User: Which surface of this Planctomycetota four helix bundle protein does the nanobody cover?

Target: MVKSHEELEVWQKAIDLVDSAYGIAVGLPDQERFGLISQLQRAAVSVPANIAEGAGRDSTKEFLRHLSIARGSLAEVSTFFVIIERRGYASPETLNAARALLDQVGRLLSGLQRYLRKKLDKA

Starting nanobody: DVQLVESGGGLVQPGGSLRLSCAASGFTVRSYVTGWFRQAPGKEREFIGAISSGRGSLYYADSEQGRFTISRDNSKNTLYLQMNSLRPEDTAVYYCAKLPFIIGDEVDPEQVGYWGQGTLVTVSS

Predicted complex (target, then binder):
């Protein structure tokens, strides 16, 4: 059992991704307030929120289920960055740090999921 | 660039004490789980213990019998392993590690994201 979700590097980096996504959202045109801005912020927040919720469950199976939801939200954030770039709302340089965080969170999610799946198979 | 550099190893007599240091760069030790492993000749790397982010919760392997104490100095970005009442079977290369998580008191070395180079501790008469 995890003593606190705050001890998980994936959660820590997911929070950094939220900060980065919010920084990008501030630079988007106001016409996107109820479109891309809203969708990006919702998806970004969902990543660490689901990691934390999963870590708070007493079941490895439930933890894995929430990590799967977090991965889906991570894919949404990645998609929104592509849309933002193609619409010309942000430069590749502006998005570079956020994409690095996306990659980091993805890698950390995979490592944690792999560990938990292995734990289930031995149970 | 994440780097971990261990120091303080050497030759010590049985019953003696030794303090190992792990200077970290590229990350802050306060913000991540870091810990110690060792590898005796011909054996797998073995988890000793770790200190978590924030408040610094301590985790020790079940096999640990209270002779080793993990601490850190956030101002020096350094992790420590205090080893007391050393025995010949403690002879090993000691590694500092940065971990992405710690769940329970068992840590598989394959979970480790970053390793130090190691420092040799030899306990011999």
């Amino acid at each position: 059992m995890v003593k606190s979700h705050e001890e998980l590097e994936v959660w820590q980096k997911a929070i950094d991704l939220v900060d980065s996504a919010y920084g990008i959202a501030v630079g988007l045109p106001d016409q996107e307030r109820f479109g891309l801005i809203s969708q990006l912020q919702r998806a970004a927040v969902s990543v660490p929120a689901n990691i934390a919720e999963g870590a708070g469950r007493d079941s490895t199976k439930e933890f894995l289920r929430h990590l799967s939801i977090a991965r889906g939200s991570l894919a949404e954030v990645s998609t929104f960055f592509v849309i933002i770039e193609r619409r010309g709302y942000a430069s590749p340089e502006t998005l570079n740090a956020a994409r690095a965080l996306l990659d980091q969170v993805g890698r950390l999610l995979s490592g944690l999921q792999r560990y938990l799946r292995k734990k289930l198979d031995k149970a | 660039d994440v780097q971990l550099v261990e120091s303080g190893g050497g030759l010590v007599q049985p019953g003696g004490s030794l303090r190992l240091s792990c200077a970290a760069s590229g990350f802050t030790v306060r913000s991540y789980v870091t810990g110690w492993f060792r590898q005796a000749p011909g054996k797998e790397r073995e988890f000793i213990g770790a200190i978590s982010s924030g408040r610094g919760s301590l985790y020790y392997a079940d096999s640990e019998q209270g002779r080793f104490t993990i601490s850190r100095d956030n101002s020096k970005n350094t992790l420590y392993l205090q080893m007391n009442s050393l025995r010949p079977e403690d002879t090993a290369v000691y590694y500092c590690a940065k971990l992405p998580f710690i769940i329970g008191d068992e840590v598989d070395p394959e979970q480790v994201g970053y390793w130090g180079q190691g420092t040799l501790v030899t306990v011999s008469s």

Reply: It covers the target's N-terminal tail, the helical stretch that follows, and part of the C-terminal helix. All structures and outcomes here are computed predictions, with no experimental measurement behind them. Residues are numbered sequentially along each chain, not by an antibody scheme.

User: Take the start as the working design. Its CDR1 Tyr32 rests against target Glu9 and Lys13 and hydrogen-bonds to the latter. What does p.Tyr32Asp do?

Reply: It scores below the working design and is dropped. The variant cannot be placed reliably on the target. Aspartate probably sacrifices the ring's packing while bringing a negative charge near target Glu9.

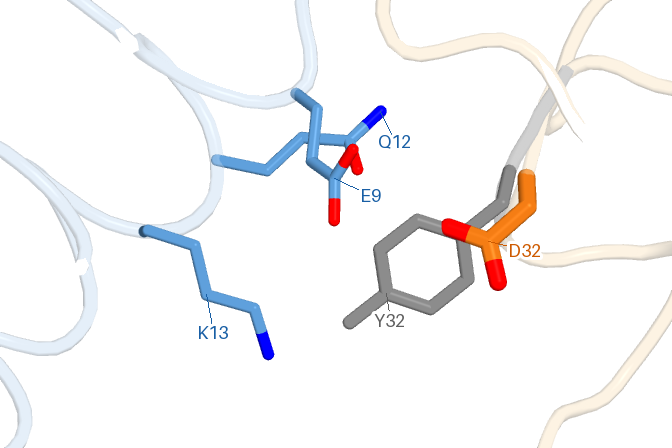
The p.Tyr32Asp edit, with the old side chain gray, the new one orange, and target Glu9, Gln12 and Lys13 blue. These views use one predicted model apiece and draw its polar contacts as dashes; the text counts only contacts that most of the models share.

User: In CDR3, Gly104 just grazes target Met1. How does p.Gly104Ile fare?

Reply: It is predicted to be harmful, so glycine stays. No dependable binding geometry emerges. A branched, nonpolar side chain may suit this part of the loop poorly.

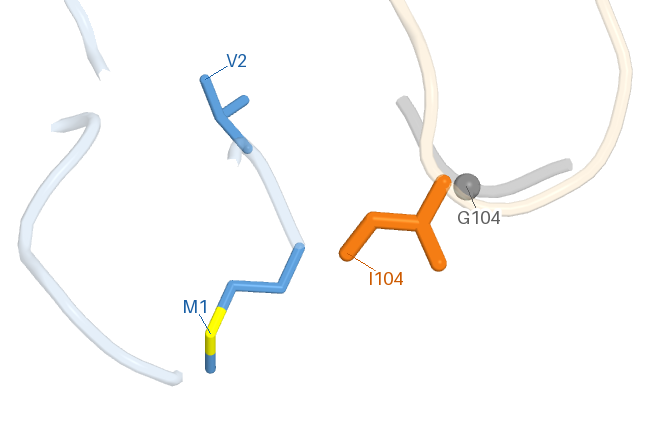
The p.Gly104Ile variant laid onto the earlier design's pose, near target Met1 and Val2.

User: And p.Ile102Lys? That CDR3 isoleucine has only marginal contact with target Glu7.

Reply: The edit is predicted to be deleterious and is not kept. The modelled complex is uncertain, despite a nearby acid that lysine could pair with. The contacts do not explain this; perhaps isoleucine supports the loop's shape.

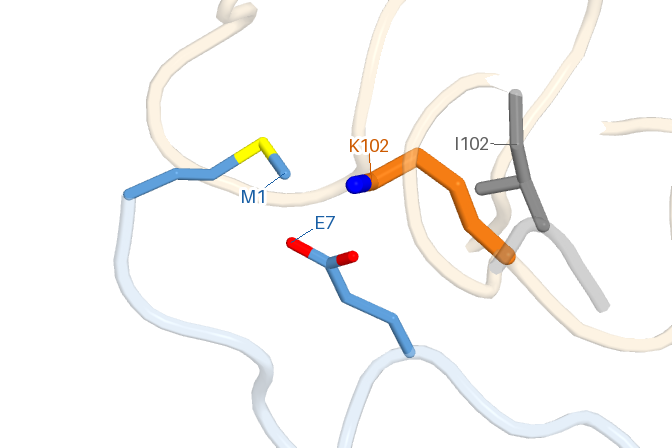
The p.Ile102Lys edit beside target Met1 and Glu7.

User: CDR3 Lys98 forms a salt bridge with target Glu9. What happens with p.Lys98Thr?

Reply: It scores below the working design, which keeps its lysine. The binder's placement becomes doubtful. Threonine is short and uncharged, so losing the salt bridge is the likely cost.

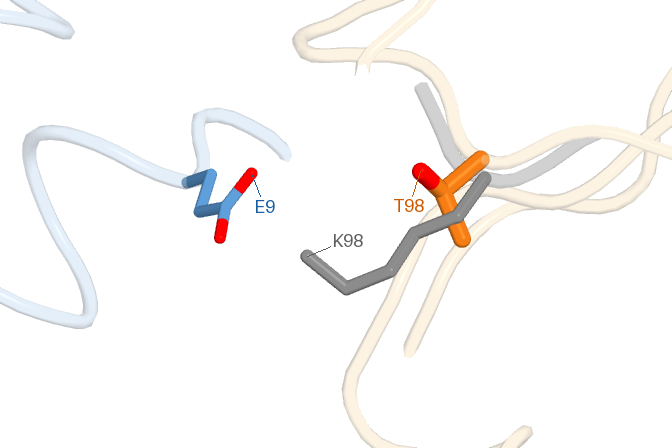
The p.Lys98Thr variant laid onto the earlier design's pose, with target Glu9.

User: CDR3 Ile103 lies against target Met1, Val2 and Tyr115. What about p.Ile103Val?

Reply: This is predicted to be harmful and is set aside. There is no trustworthy arrangement from which to read new contacts. Valine is one carbon smaller, and this design may need the extra reach to touch both the target's tail and its C-terminal helix.

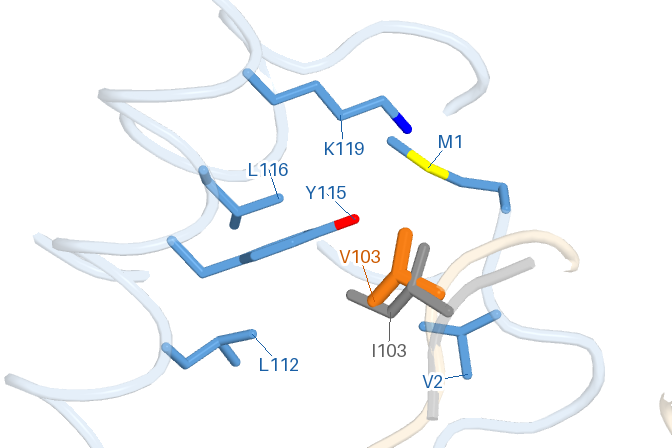
The p.Ile103Val edit among target Met1, Val2, Leu112, Tyr115, Leu116 and Lys119.

User: CDR3 Pro100 shares a backbone-to-backbone hydrogen bond with target Glu9. How does p.Pro100Tyr compare?

Reply: It is predicted to be neutral, and proline stays. Tyrosine keeps the backbone bond and reaches target Leu108. Elsewhere, binder Val33 gains contact with target Glu7, and binder Asp108 and Glu110 with target Tyr115. Binder Ser52 loses its hydrogen bond to target Glu7, and binder Ile103 leaves target Met1. These shifts may cancel, and the backbone bond does not appear to require proline.

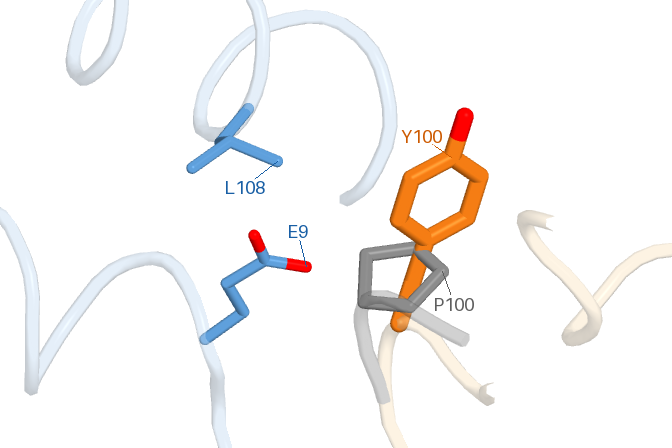
The p.Pro100Tyr edit with target Glu9 and Leu108.

User: Back at binder Gly104, with its faint contact to target Met1, what does p.Gly104Asp give?

Reply: It scores far above the working design and replaces it. Asp104 hydrogen-bonds to the backbone of target Met1 through both its backbone and its side chain, and forms a salt bridge with target Lys119. Binder Ile103 shifts from target Met1 and Val2 to Leu112 and Lys119, while binder Ser52 loses its hydrogen bond to target Glu7. The carboxylate probably ties the loop to both ends of the target chain, which isoleucine's hydrocarbon side chain cannot do in this way.

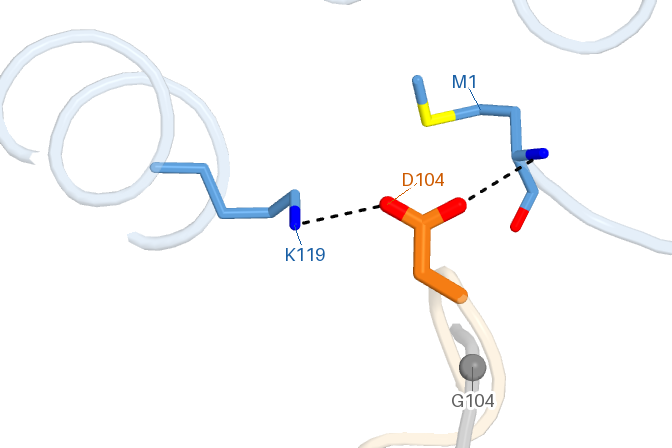
The p.Gly104Asp edit with target Met1 and Lys119.

User: CDR3 Leu99 only brushes target Glu9. What is the effect of p.Leu99Lys?

Reply: It is predicted to be strongly deleterious and is discarded. The complex no longer takes a well-defined form. So slight a contact cannot explain that; position 99 may need a nonpolar residue to support CDR3.

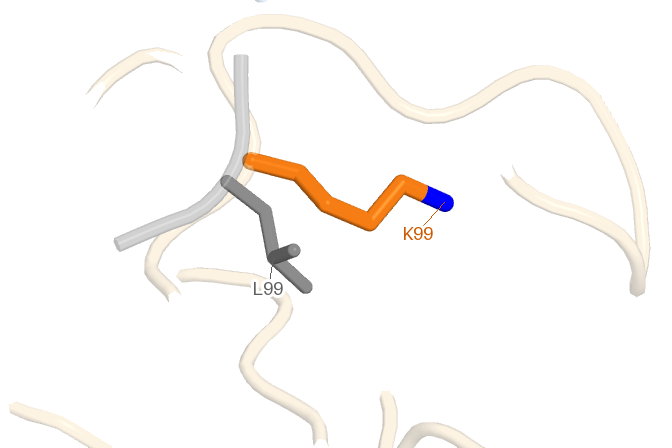
The p.Leu99Lys edit, with no target residue close enough to be drawn.

User: Binder Tyr32 now touches target Glu9 and Gln12 and hydrogen-bonds to Lys13, while binder Ile102 skims target Met1, Val2 and Glu7. What about p.Tyr32Asn/p.Ile102Tyr?

Reply: The pair scores far below the working design, and neither edit is kept. Where the binder sits is unclear. Losing the ring at 32 or adding bulk at 102 could be responsible, but this trial cannot separate them.

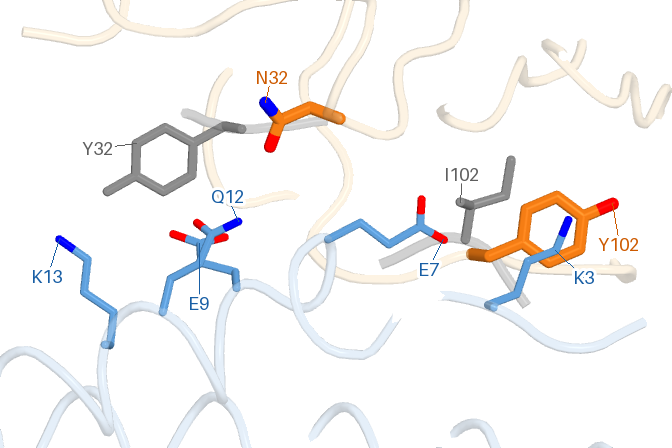
The p.Tyr32Asn/p.Ile102Tyr edits with target Lys3, Glu7, Glu9, Gln12 and Lys13.

User: In CDR2, Ser53 sits at the edge of contact with target Glu6, Glu7 and Gln12. How does p.Ser53Pro do?

Reply: It is predicted to be beneficial and joins the working design. Proline settles against target Glu7, although the salt bridge between binder Asp108 and target Lys118 disappears. The ring plausibly adds packing surface and steadies CDR2.

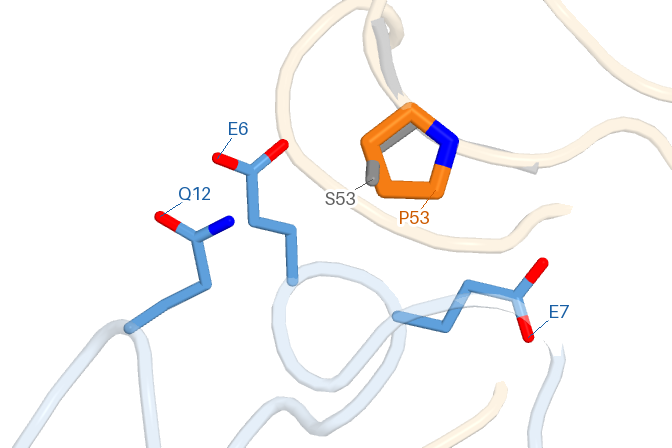
The p.Ser53Pro edit near target Glu6, Glu7 and Gln12.

User: CDR2 Ser57 has no consistent target contact, and binder Leu99 still hardly meets target Glu9. What comes of p.Ser57Arg/p.Leu99Ile?

Reply: Together they are predicted to be helpful, and both are carried forward. Arg57 lies along target Lys3 and forms a salt bridge with target Glu7, while Ile99 makes no lasting contact. The new charge pair is a plausible reason, with isoleucine keeping position 99 nonpolar, but neither edit is tested alone.

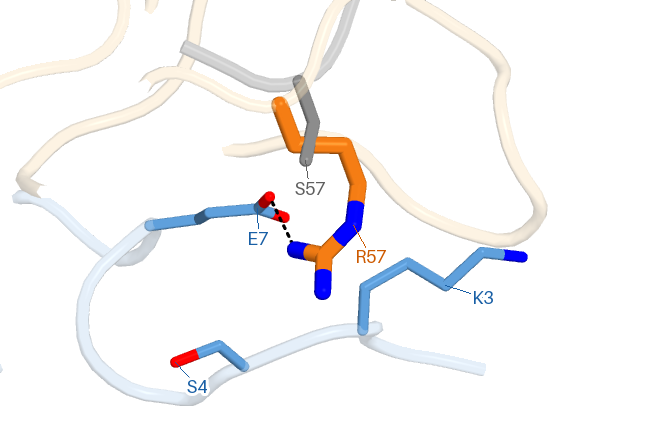
The p.Ser57Arg edit with target Lys3, Ser4 and Glu7.

User: CDR2 Ser52 nestles against target Glu7, and CDR3 Glu106 lightly touches target Tyr115. What does p.Ser52Gly/p.Glu106Asp do?

Reply: This variant scores below the working design and is dropped. Gly52 scarcely reaches target Glu7, and Asp106 has no regular partner on the target. Binder Tyr32 gains contacts with target Lys13 and binder Phe101 with target Gly111, while binder Ile103 loses target Leu116. Thinner packing or a looser CDR2 may contribute, though the shorter acid could matter too.

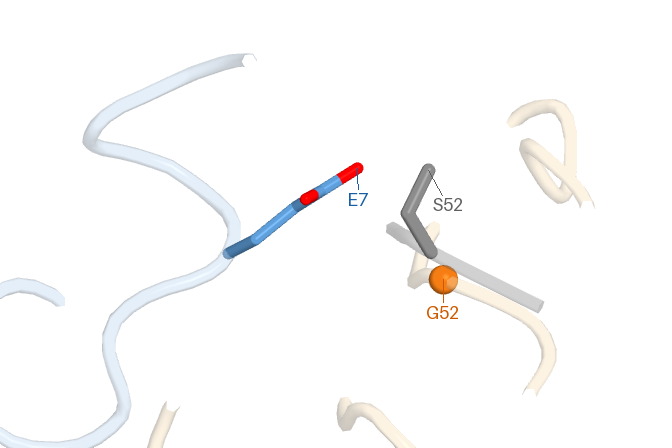
The p.Ser52Gly edit beside target Glu7.

User: In the working design, Ile103 now rests on target Tyr115, Leu116 and Lys119. How does p.Ile103Val fare here?

Reply: This time it is predicted to be harmless, though without a gain, so isoleucine stays. Valine keeps the same partners. The loop may tolerate the smaller residue now that binder Asp104 anchors it, although other edits also separate this trial from the earlier one.

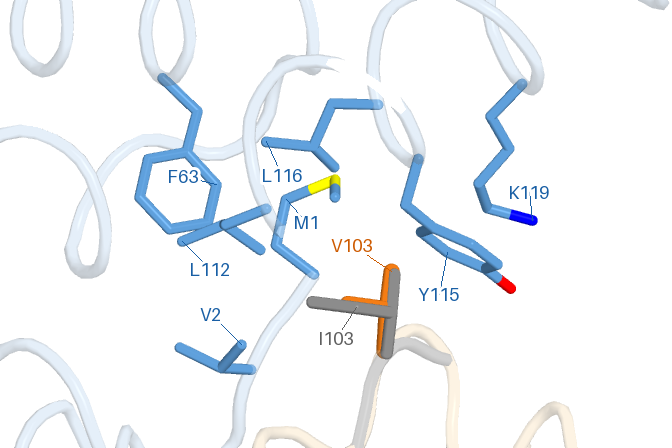
The p.Ile103Val edit among target residues including Phe63, Leu112, Tyr115, Leu116 and Lys119.

User: CDR3 Phe101 contacts target Leu112 and Tyr115, and binder Asp104 bonds with target Met1 and Lys119. What about p.Phe101Trp/p.Asp104Tyr?

Reply: The combination is predicted to be deleterious and is not adopted. Trp101 keeps the old contacts and adds target Gly111. Tyr104 retains the backbone-to-backbone bond with target Met1, leans on that residue and hydrogen-bonds to target Thr60, but the carboxylate's interactions are gone. Binder Ile103 trades target Lys119 for Met1, and binder Glu106 pairs with that lysine instead. Losing the aspartate may outweigh these additions, but tryptophan's bulk cannot be excluded.

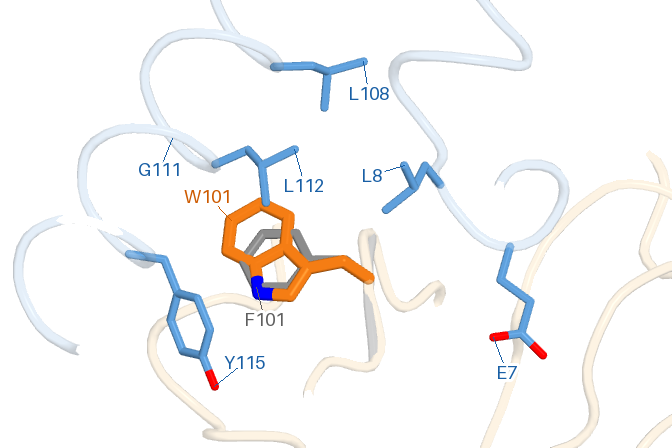
The p.Phe101Trp edit with target Glu7, Leu8, Leu108, Gly111, Leu112 and Tyr115.

User: CDR2 Tyr59 lies against target Lys3 and Glu7 and hydrogen-bonds to the glutamate. What happens with p.Tyr59Phe?

Reply: It scores below the working design, so tyrosine stays. Phe59 has no persistent target contact, although binder Lys98 gains packing against target Glu9. Only the hydroxyl is removed, which suggests that its hydrogen bond holds the ring at the interface.

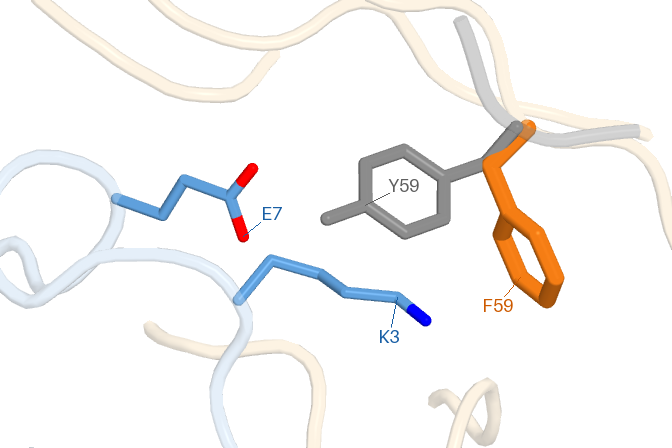
The p.Tyr59Phe edit with target Lys3 and Glu7.

User: Which design is best overall?

Reply: The one carrying p.Ser53Pro/p.Ser57Arg/p.Leu99Ile/p.Gly104Asp. It scores far above the start, and its interface is predicted with confidence.

Its sequence is: DVQLVESGGGLVQPGGSLRLSCAASGFTVRSYVTGWFRQAPGKEREFIGAISPGRGRLYYADSEQGRFTISRDNSKNTLYLQMNSLRPEDTAVYYCAKIPFIIDDEVDPEQVGYWGQGTLVTVSS

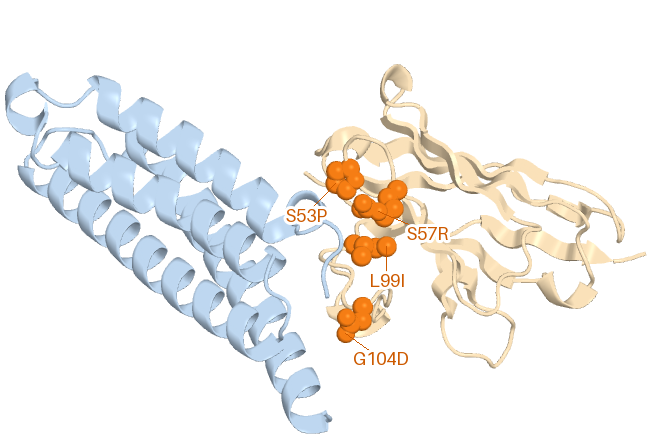
The whole final complex, with the target pale blue, the binder pale orange, and side chains that differ from the start as orange spheres.

User: So what does this target want from a binder?

Reply: In CDR3, the predictions favor aspartate at 104, linking the backbone of target Met1 with target Lys119. They favor nonpolar side chains against the target's C-terminal helix: phenylalanine at 101 and isoleucine at 103, where valine is tolerated only in the later design.

Target Glu9 is best met by lysine at binder position 98, tyrosine at 32 and the backbone at 100, where proline or tyrosine serves. Around target Glu7, the favored CDR2 combines proline at 53 and a hydrogen-bonding tyrosine at 59 with serine at 52 and arginine at 57, though those last two are tested only in paired edits.

The predictions argue against small polar residues at 32, removing the hydroxyl at 59 or the charge at 98, and probably bulky uncharged residues at 104. They also disfavor lysine in place of the nonpolar residues at 99 and 102, even with a target glutamate nearby.